Student: The target is a LytTR family transcriptional regulator from Emticicia.

Target sequence: MNSIDFELQKVKATFSHSDYAEDHLQIKVFYLDRWIKIPMEKIVRLEGDCNYTYIYTQNREYLAARTLKDFEKMFGEELFLRIHKSHLVNMMFVKGVEVAKNAGEIKIEGGRHIGVSRRRLKEVINKLAYFHSA

Starting minibinder: MSKKEIRKIIKKLAKKVIKGIKKLLKKPEFEPFKKDLKESIKYLKEVLKMGVDSEIALNLLSNAIKFLESDDIAMQKDVLVIMKYLKKEIKKSQ

Here is the predicted structure of the unmutated complex.
């Protein structure tokens, strides 16, 4: 059995900023000494840690006292994909997928690699291929 | 505002936050956070002894009280996030 390398092109969206601006959810997070709102499309990935979730944008890390499952339910499946019990990723920022035997990793913009749960691997590959299809 | 005034206000606010966190311990929604809530109470009791005079710490405690007084459970849970920032600020300002 051989690994299949899967390269994803950057999303080539015919951009409709009004659809994204009006339909996309914002989340409230507390940062330093105030709460702020973050549009979901600016979130690169989320990482669960028990009852807390780290939220990563291109610029900054935030923390919320909410589970990763709560965010997964809130965001739905159009933009975000659960790849691991502790990782939820924005498919817009996925640069590639590497597969060896039945283990996989995704490559995130900025060079980070994140492991894909074995049981999720087939679904993850299929959804990423669909999302990035022209 | 003088550092003496800030220290006085911080002590008052920390006592208030302790009282509010103790109320959260009784709520079923906060059972998963029970350890973190107890550790926050313990830490705030130490803050009472430290003579903290950071304006940022004062603002964090004020925000914690606003969140504790909210009817929104999600805001009440984020008091624990505020506590993480408070610990960071006090460590920095020592």
């Amino acid at each position: 059995m051989n690994s299949i390398d899967f390269e994803l092109q950057k999303v080539k969206a015919t951009f409709s900023h009004s659809d994204y601006a009006e339909d996309h959810l914002q989340i409230k997070v507390f940062y330093l000494d105030r709460w702020i709102k973050i549009p979901m499309e600016k979130i690169v990935r989320l990482e669960g840690d028990c009852n807390y979730t780290y939220i990563y944008t291109q610029n900054r890390e935030y923390l919320a006292a909410r589970t990763l499952k709560d965010f997964e339910k809130m965001f739905g499946e159009e933009l975000f994909l659960r790849i691991h019990k502790s990782h939820l990723v924005n498919m817009m920022f996925v640069k590639g997928v590497e597969v060896a035997k039945n283990a996989g990793e995704i490559k995130i913009e900025g060079g980070r690699h994140i492991g894909v749960s074995r049981r999720r691997l087939k679904e993850v590959i299929n959804k990423l291929a669909y999302f990035h299809s022209a | 505002m003088s550092k003496k005034e800030i220290r006085k206000i911080i002590k008052k606010l920390a006592k208030k936050v302790i009282k509010g966190i103790k109320k959260l311990l009784k709520k079923p929604e906060f059972e998963p956070f029970k350890k973190d809530l107890k550790e926050s109470i313990k830490y705030l009791k130490e803050v009472l002894k430290m003579g903290v005079d950071s304006e940022i710490a004062l603002n964090l405690l004020s925000n914690a009280i606003k969140f504790l007084e909210s009817d929104d459970i999600a805001m009440q849970k984020d008091v624990l996030v505020i506590m993480k920032y408070l610990k960071k600020e006090i460590k920095k300002s020592q």

Tutor: Every structure and binding outcome here is predicted by computation rather than measured.

Student: Tell me whether L80I leaves predicted binding better or worse than our baseline, the starting binder.

Tutor: Worse. L80, in the binder's fourth helix, only grazes target Y52, yet with isoleucine the binder cannot be placed reliably. So faint a contact does not explain the loss. Leucine stays.

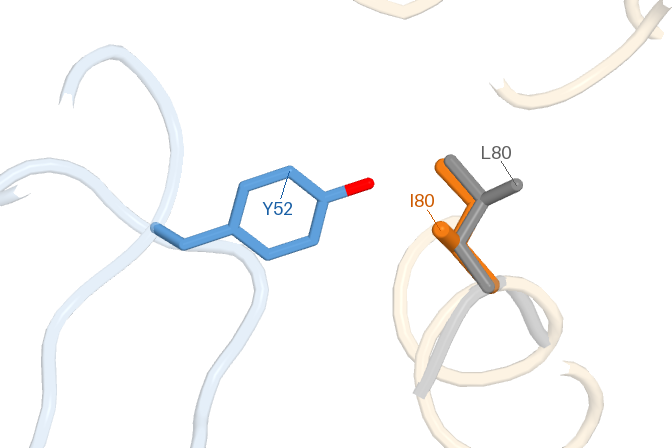
L80I overlaid on the earlier pose near target Y52, with the old side chain gray, the new one orange and the target's residues blue. The close-ups each come from a single predicted structure, whose polar contacts are dashed; the description keeps to bonds found in a majority of the models.

Student: Is the D78F variant predicted to bind more tightly than the baseline?

Tutor: No, less tightly. Binder D78, in helix 4, hydrogen-bonds to the backbone of target A65 and forms a salt bridge with target R66. Phenylalanine can do neither, and no trustworthy pose emerges. We keep aspartate.

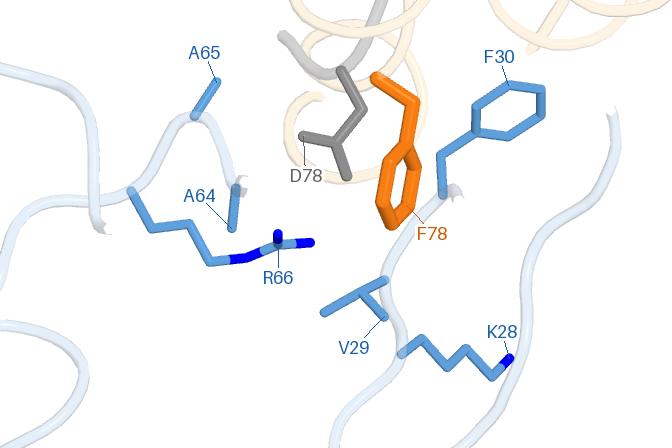
D78F overlaid on the earlier pose, with target F30, A65 and R66.

Student: Hypothetically, would L60I make binding worse or better?

Tutor: Better, as modelled. Both side chains rest against target F30 and D33 from helix 3, while binder V81 loses contact with target A65. Isoleucine's shape may fit better, though the contacts give no clear reason. L60I enters the baseline.

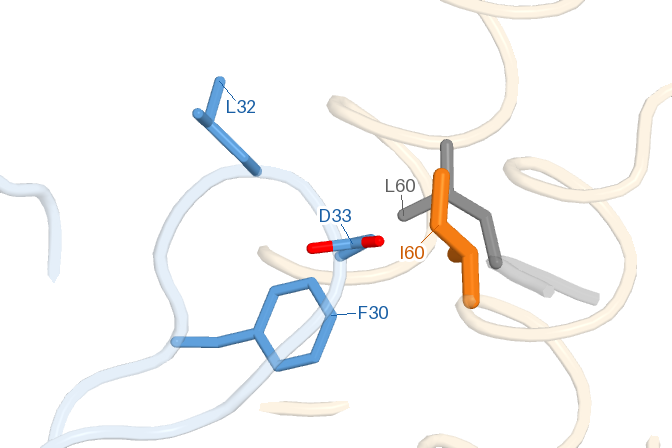
L60I beside target F30, L32 and D33.

Student: Is the D78W variant expected to bind worse than that baseline?

Tutor: Yes, far worse. Tryptophan removes the carboxylate that engages target A65 and R66, and the binder has no dependable placement. As with phenylalanine, a bulky ring seems ill suited to this polar spot, so it is dropped.

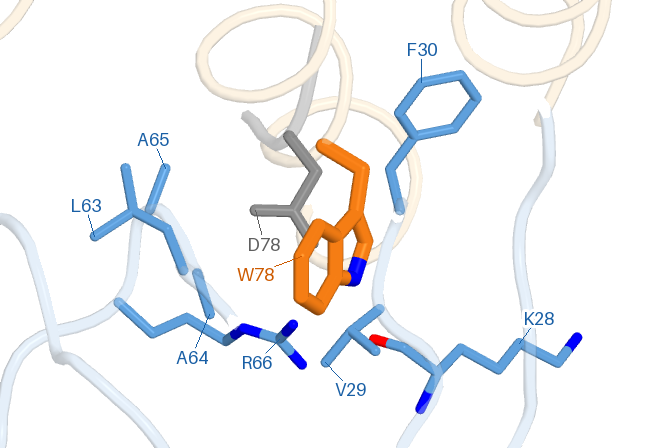
D78W overlaid on the earlier pose, with target F30, L63, A65 and R66.

Student: Tell me whether A74Y leaves modelled binding better or worse.

Tutor: Better. In helix 4, alanine touches target R66, while tyrosine also reaches D70 on a target helix. Binder D78 loses its salt bridge to that arginine, but the ring's broader surface plausibly compensates. This replacement carries forward.

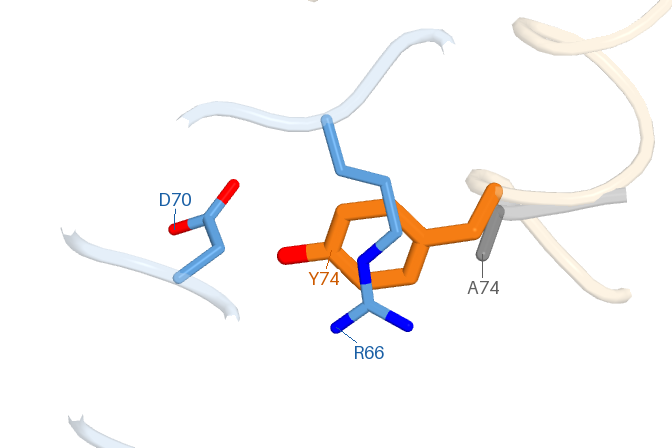
A74Y with target R66 and D70.

Student: Does the K66E variant bind more tightly in the predictions?

Tutor: Yes, more tightly. The lysine in helix 3 has no consistent target partner, and glutamate merely brushes target W35. Reversing a charge on this lysine-rich binder may help its electrostatics, but direct contacts explain little. K66E joins the baseline.

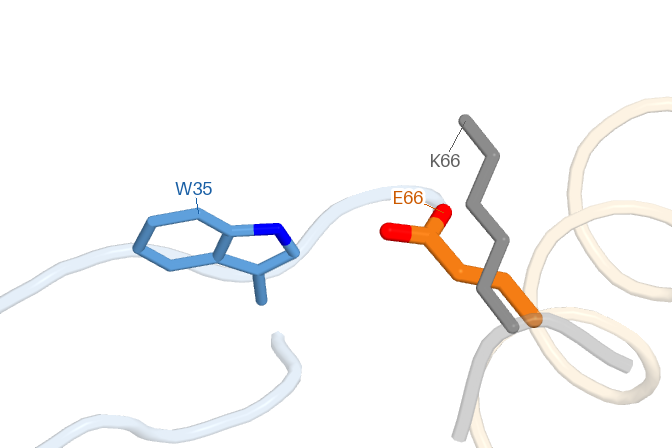
K66E near target W35.

Student: Would going back with Y74A make predicted binding worse or better?

Tutor: Far worse. Either residue touches target R66, tyrosine's only steady partner in this baseline. Elsewhere, binder F67 trades target F30 for K28, while binder I60 gains target F30 and binder M75 gains target K28. The ring probably covers the arginine as a methyl group cannot, and tyrosine stays.

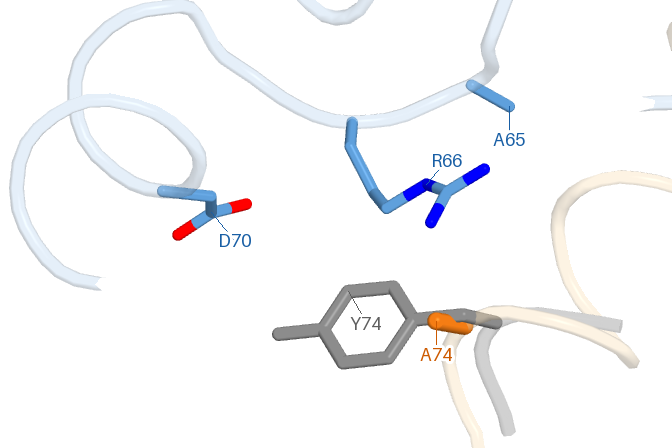
Y74A with target A65, R66 and D70.

Student: Is the K84S variant computed to be worse than the baseline?

Tutor: Yes, it is worse. Binder K84, in helix 4, lies against Y52 and L63 on the target's strands. Serine holds neither contact, although binder Y74 regains target D70. Lysine's long hydrocarbon stem likely supplies packing that serine is too short for, so we retain it.

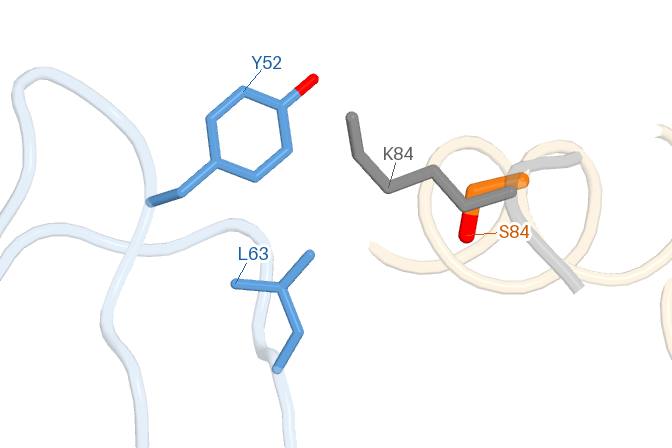
K84S with target Y52 and L63.

Student: Tell me whether D78V leaves expected binding better or worse.

Tutor: Far worse, with no convincing pose. Binder D78 already lacks its salt bridge in this baseline but still hydrogen-bonds to the backbone of target A65. Valine, like both aromatic replacements, cannot accept that bond, which suggests the problem goes beyond bulk. Aspartate remains.

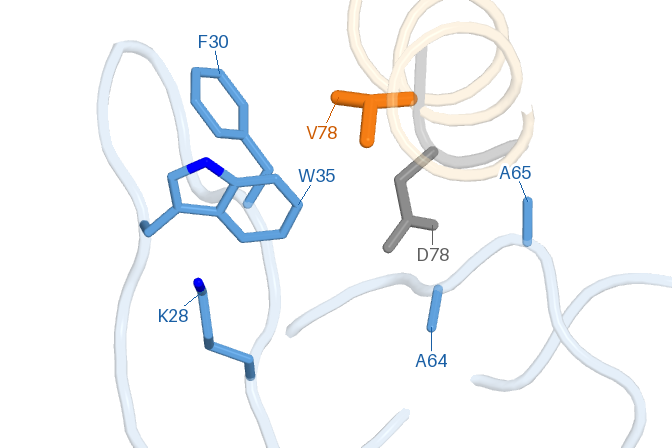
D78V among target K28, F30, W35, A64 and A65.

Student: Is the D36Q variant modelled to bind more tightly?

Tutor: No, less tightly. Binder D36, in helix 2, hydrogen-bonds to target Y52, whereas glutamine hardly meets it. New contacts elsewhere, including binder V81 with that tyrosine, do not make up the difference. The shorter, charged side chain probably suits the hydroxyl better, and it stays.

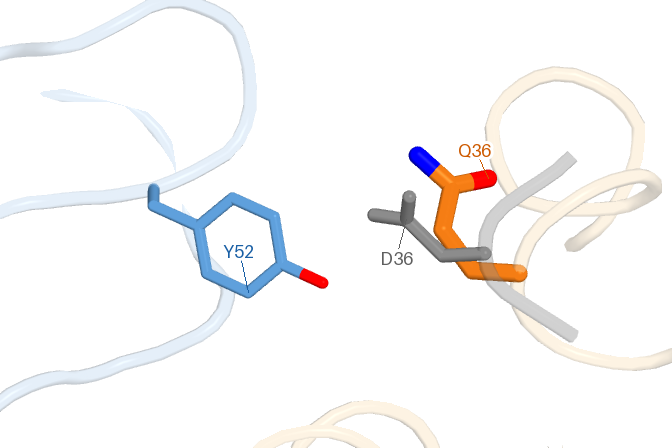
D36Q beside target Y52.

Student: Hypothetically, would N59M weaken binding or improve it?

Tutor: The prediction is weaker binding. In helix 3, both residues only skim target D33, and binder I60 regains target F30, so the contacts leave this step unexplained. Methionine may be a poor neighbour for a charged loop residue. The baseline stands.

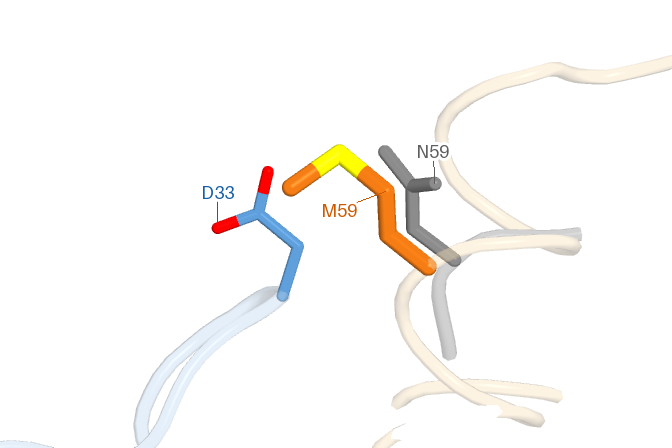
N59M near target D33.

Student: Is the F67A variant predicted to bind worse?

Tutor: No, it is better. Phenylalanine in helix 3 leans on target F30 and W35, and alanine keeps only the latter. However, binder N63 gains a hydrogen bond to target W35, binder N59 gains one to the backbone of target D33, and binder M75 meets target K28. Removing the ring may let these neighbours settle closer. This becomes the baseline.

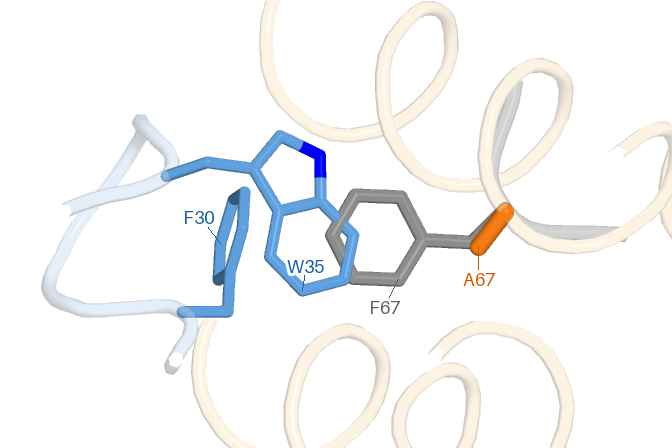
F67A with target F30 and W35.

Student: Tell me whether F33L leaves computed binding better or worse.

Tutor: Neither; it looks about equal. Binder F33, in a loop, contacts target N51, Y52 and A65, while leucine keeps only N51. The backbone of binder P32 gains a hydrogen bond to target N51, and binder D36 settles against target Y52, perhaps offsetting the loss. We keep phenylalanine.

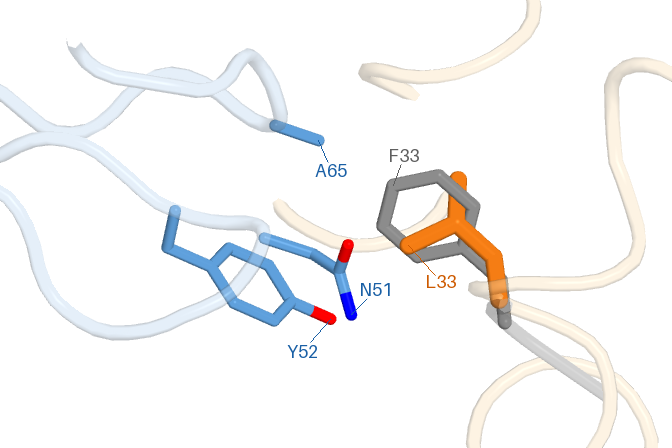
F33L with target N51, Y52 and A65.

Student: Should we expect the L80A variant to bind more tightly?

Tutor: No, about as tightly in the predictions. Binder L80 now rests on target Y52, and so does alanine. Binder P32, I56 and V81 gain contacts, while binder N59 loses its hydrogen bond. Size seems unimportant here, so isoleucine's earlier trouble may reflect its branching near the backbone. The baseline is unchanged.

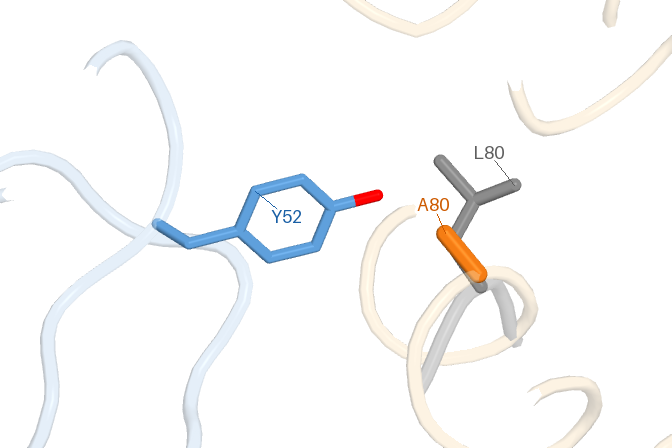
L80A beside target Y52.

Student: Would M75S make modelled binding worse or better?

Tutor: Far worse. Binder M75, in helix 4, nestles against target K28 and W35, whereas serine finds no lasting partner. The binder shifts, and its D78 loses the hydrogen bond to target A65. Methionine's long nonpolar chain appears to hold this helix in place, so it stays.

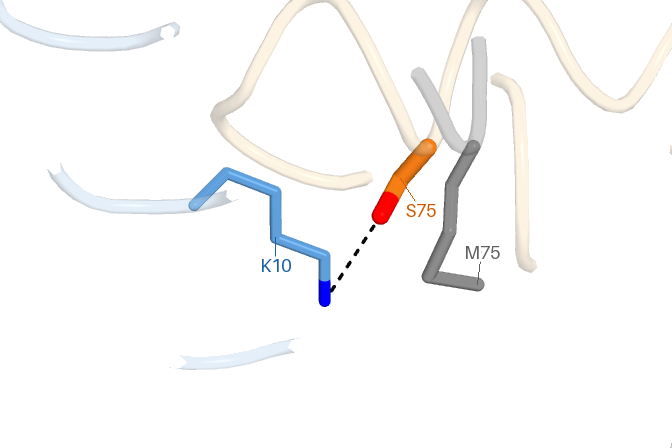
M75S with target K10, the old binder overlaid on the new pose.

Student: Is the Y74K variant expected to bind worse than the baseline?

Tutor: Yes, far worse. Tyrosine lies against target R66, but with lysine the binder's position becomes uncertain. Like alanine, lysine lacks a flat ring, and its positive charge may also repel the arginine. Tyrosine is retained.

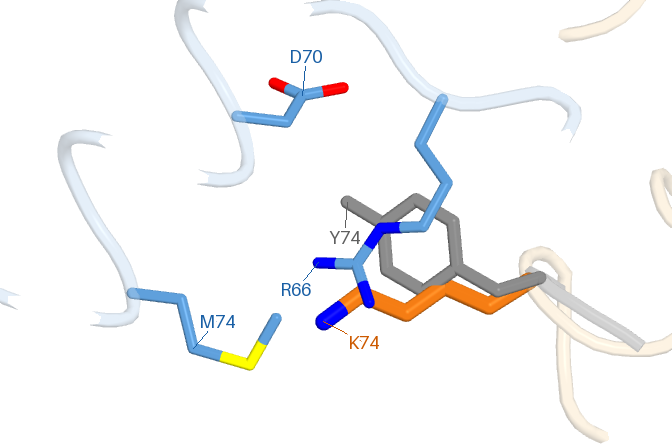
Y74K overlaid on the earlier pose, with target R66, D70 and M74.

Student: Which design comes out best overall?

Tutor: The one carrying L60I, K66E, F67A and A74Y. It is predicted to bind far better than the start, with a confidently modelled interface.

Its sequence: MSKKEIRKIIKKLAKKVIKGIKKLLKKPEFEPFKKDLKESIKYLKEVLKMGVDSEIALNILSNAIEALESDDIYMQKDVLVIMKYLKKEIKKSQ

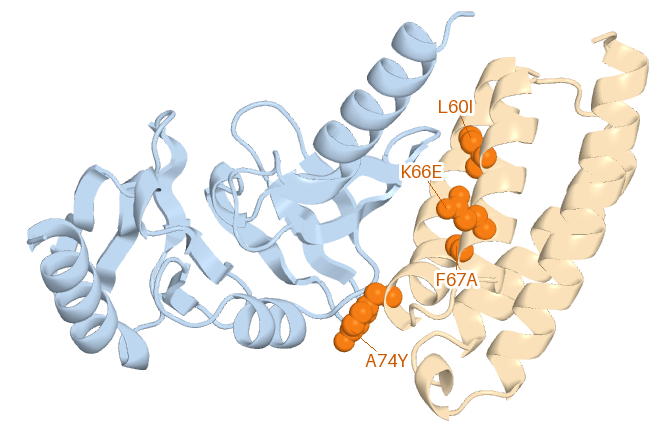
The whole final complex, with the target pale blue, the binder pale orange and the side chains that differ from the start as orange spheres.

Student: What does this target want from a binder?

Tutor: The predictions favor an interface carried largely by binder helix 4: tyrosine at 74 against target R66, methionine at 75 against target K28 and W35, aspartate at 78 bonding to the backbone of target A65, and a long side chain at 84 across target Y52 and L63. Binder V81, I82 and Y85 cover the nonpolar surface around target L63 and F30, though no step tests them.

In helix 3, they favor isoleucine at 60, glutamate at 66 and a small residue at 67, which seems to give binder N59 and N63 room to hydrogen-bond. In helix 2, aspartate at 36 suits target Y52. Binder position 33 tolerates leucine, and 80 tolerates alanine.

They argue against isoleucine at 80, methionine at 59, glutamine at 36 and serine at 84. The largest predicted losses come from putting a hydrophobic residue at 78, cutting 75 down to serine, or giving up the ring at 74.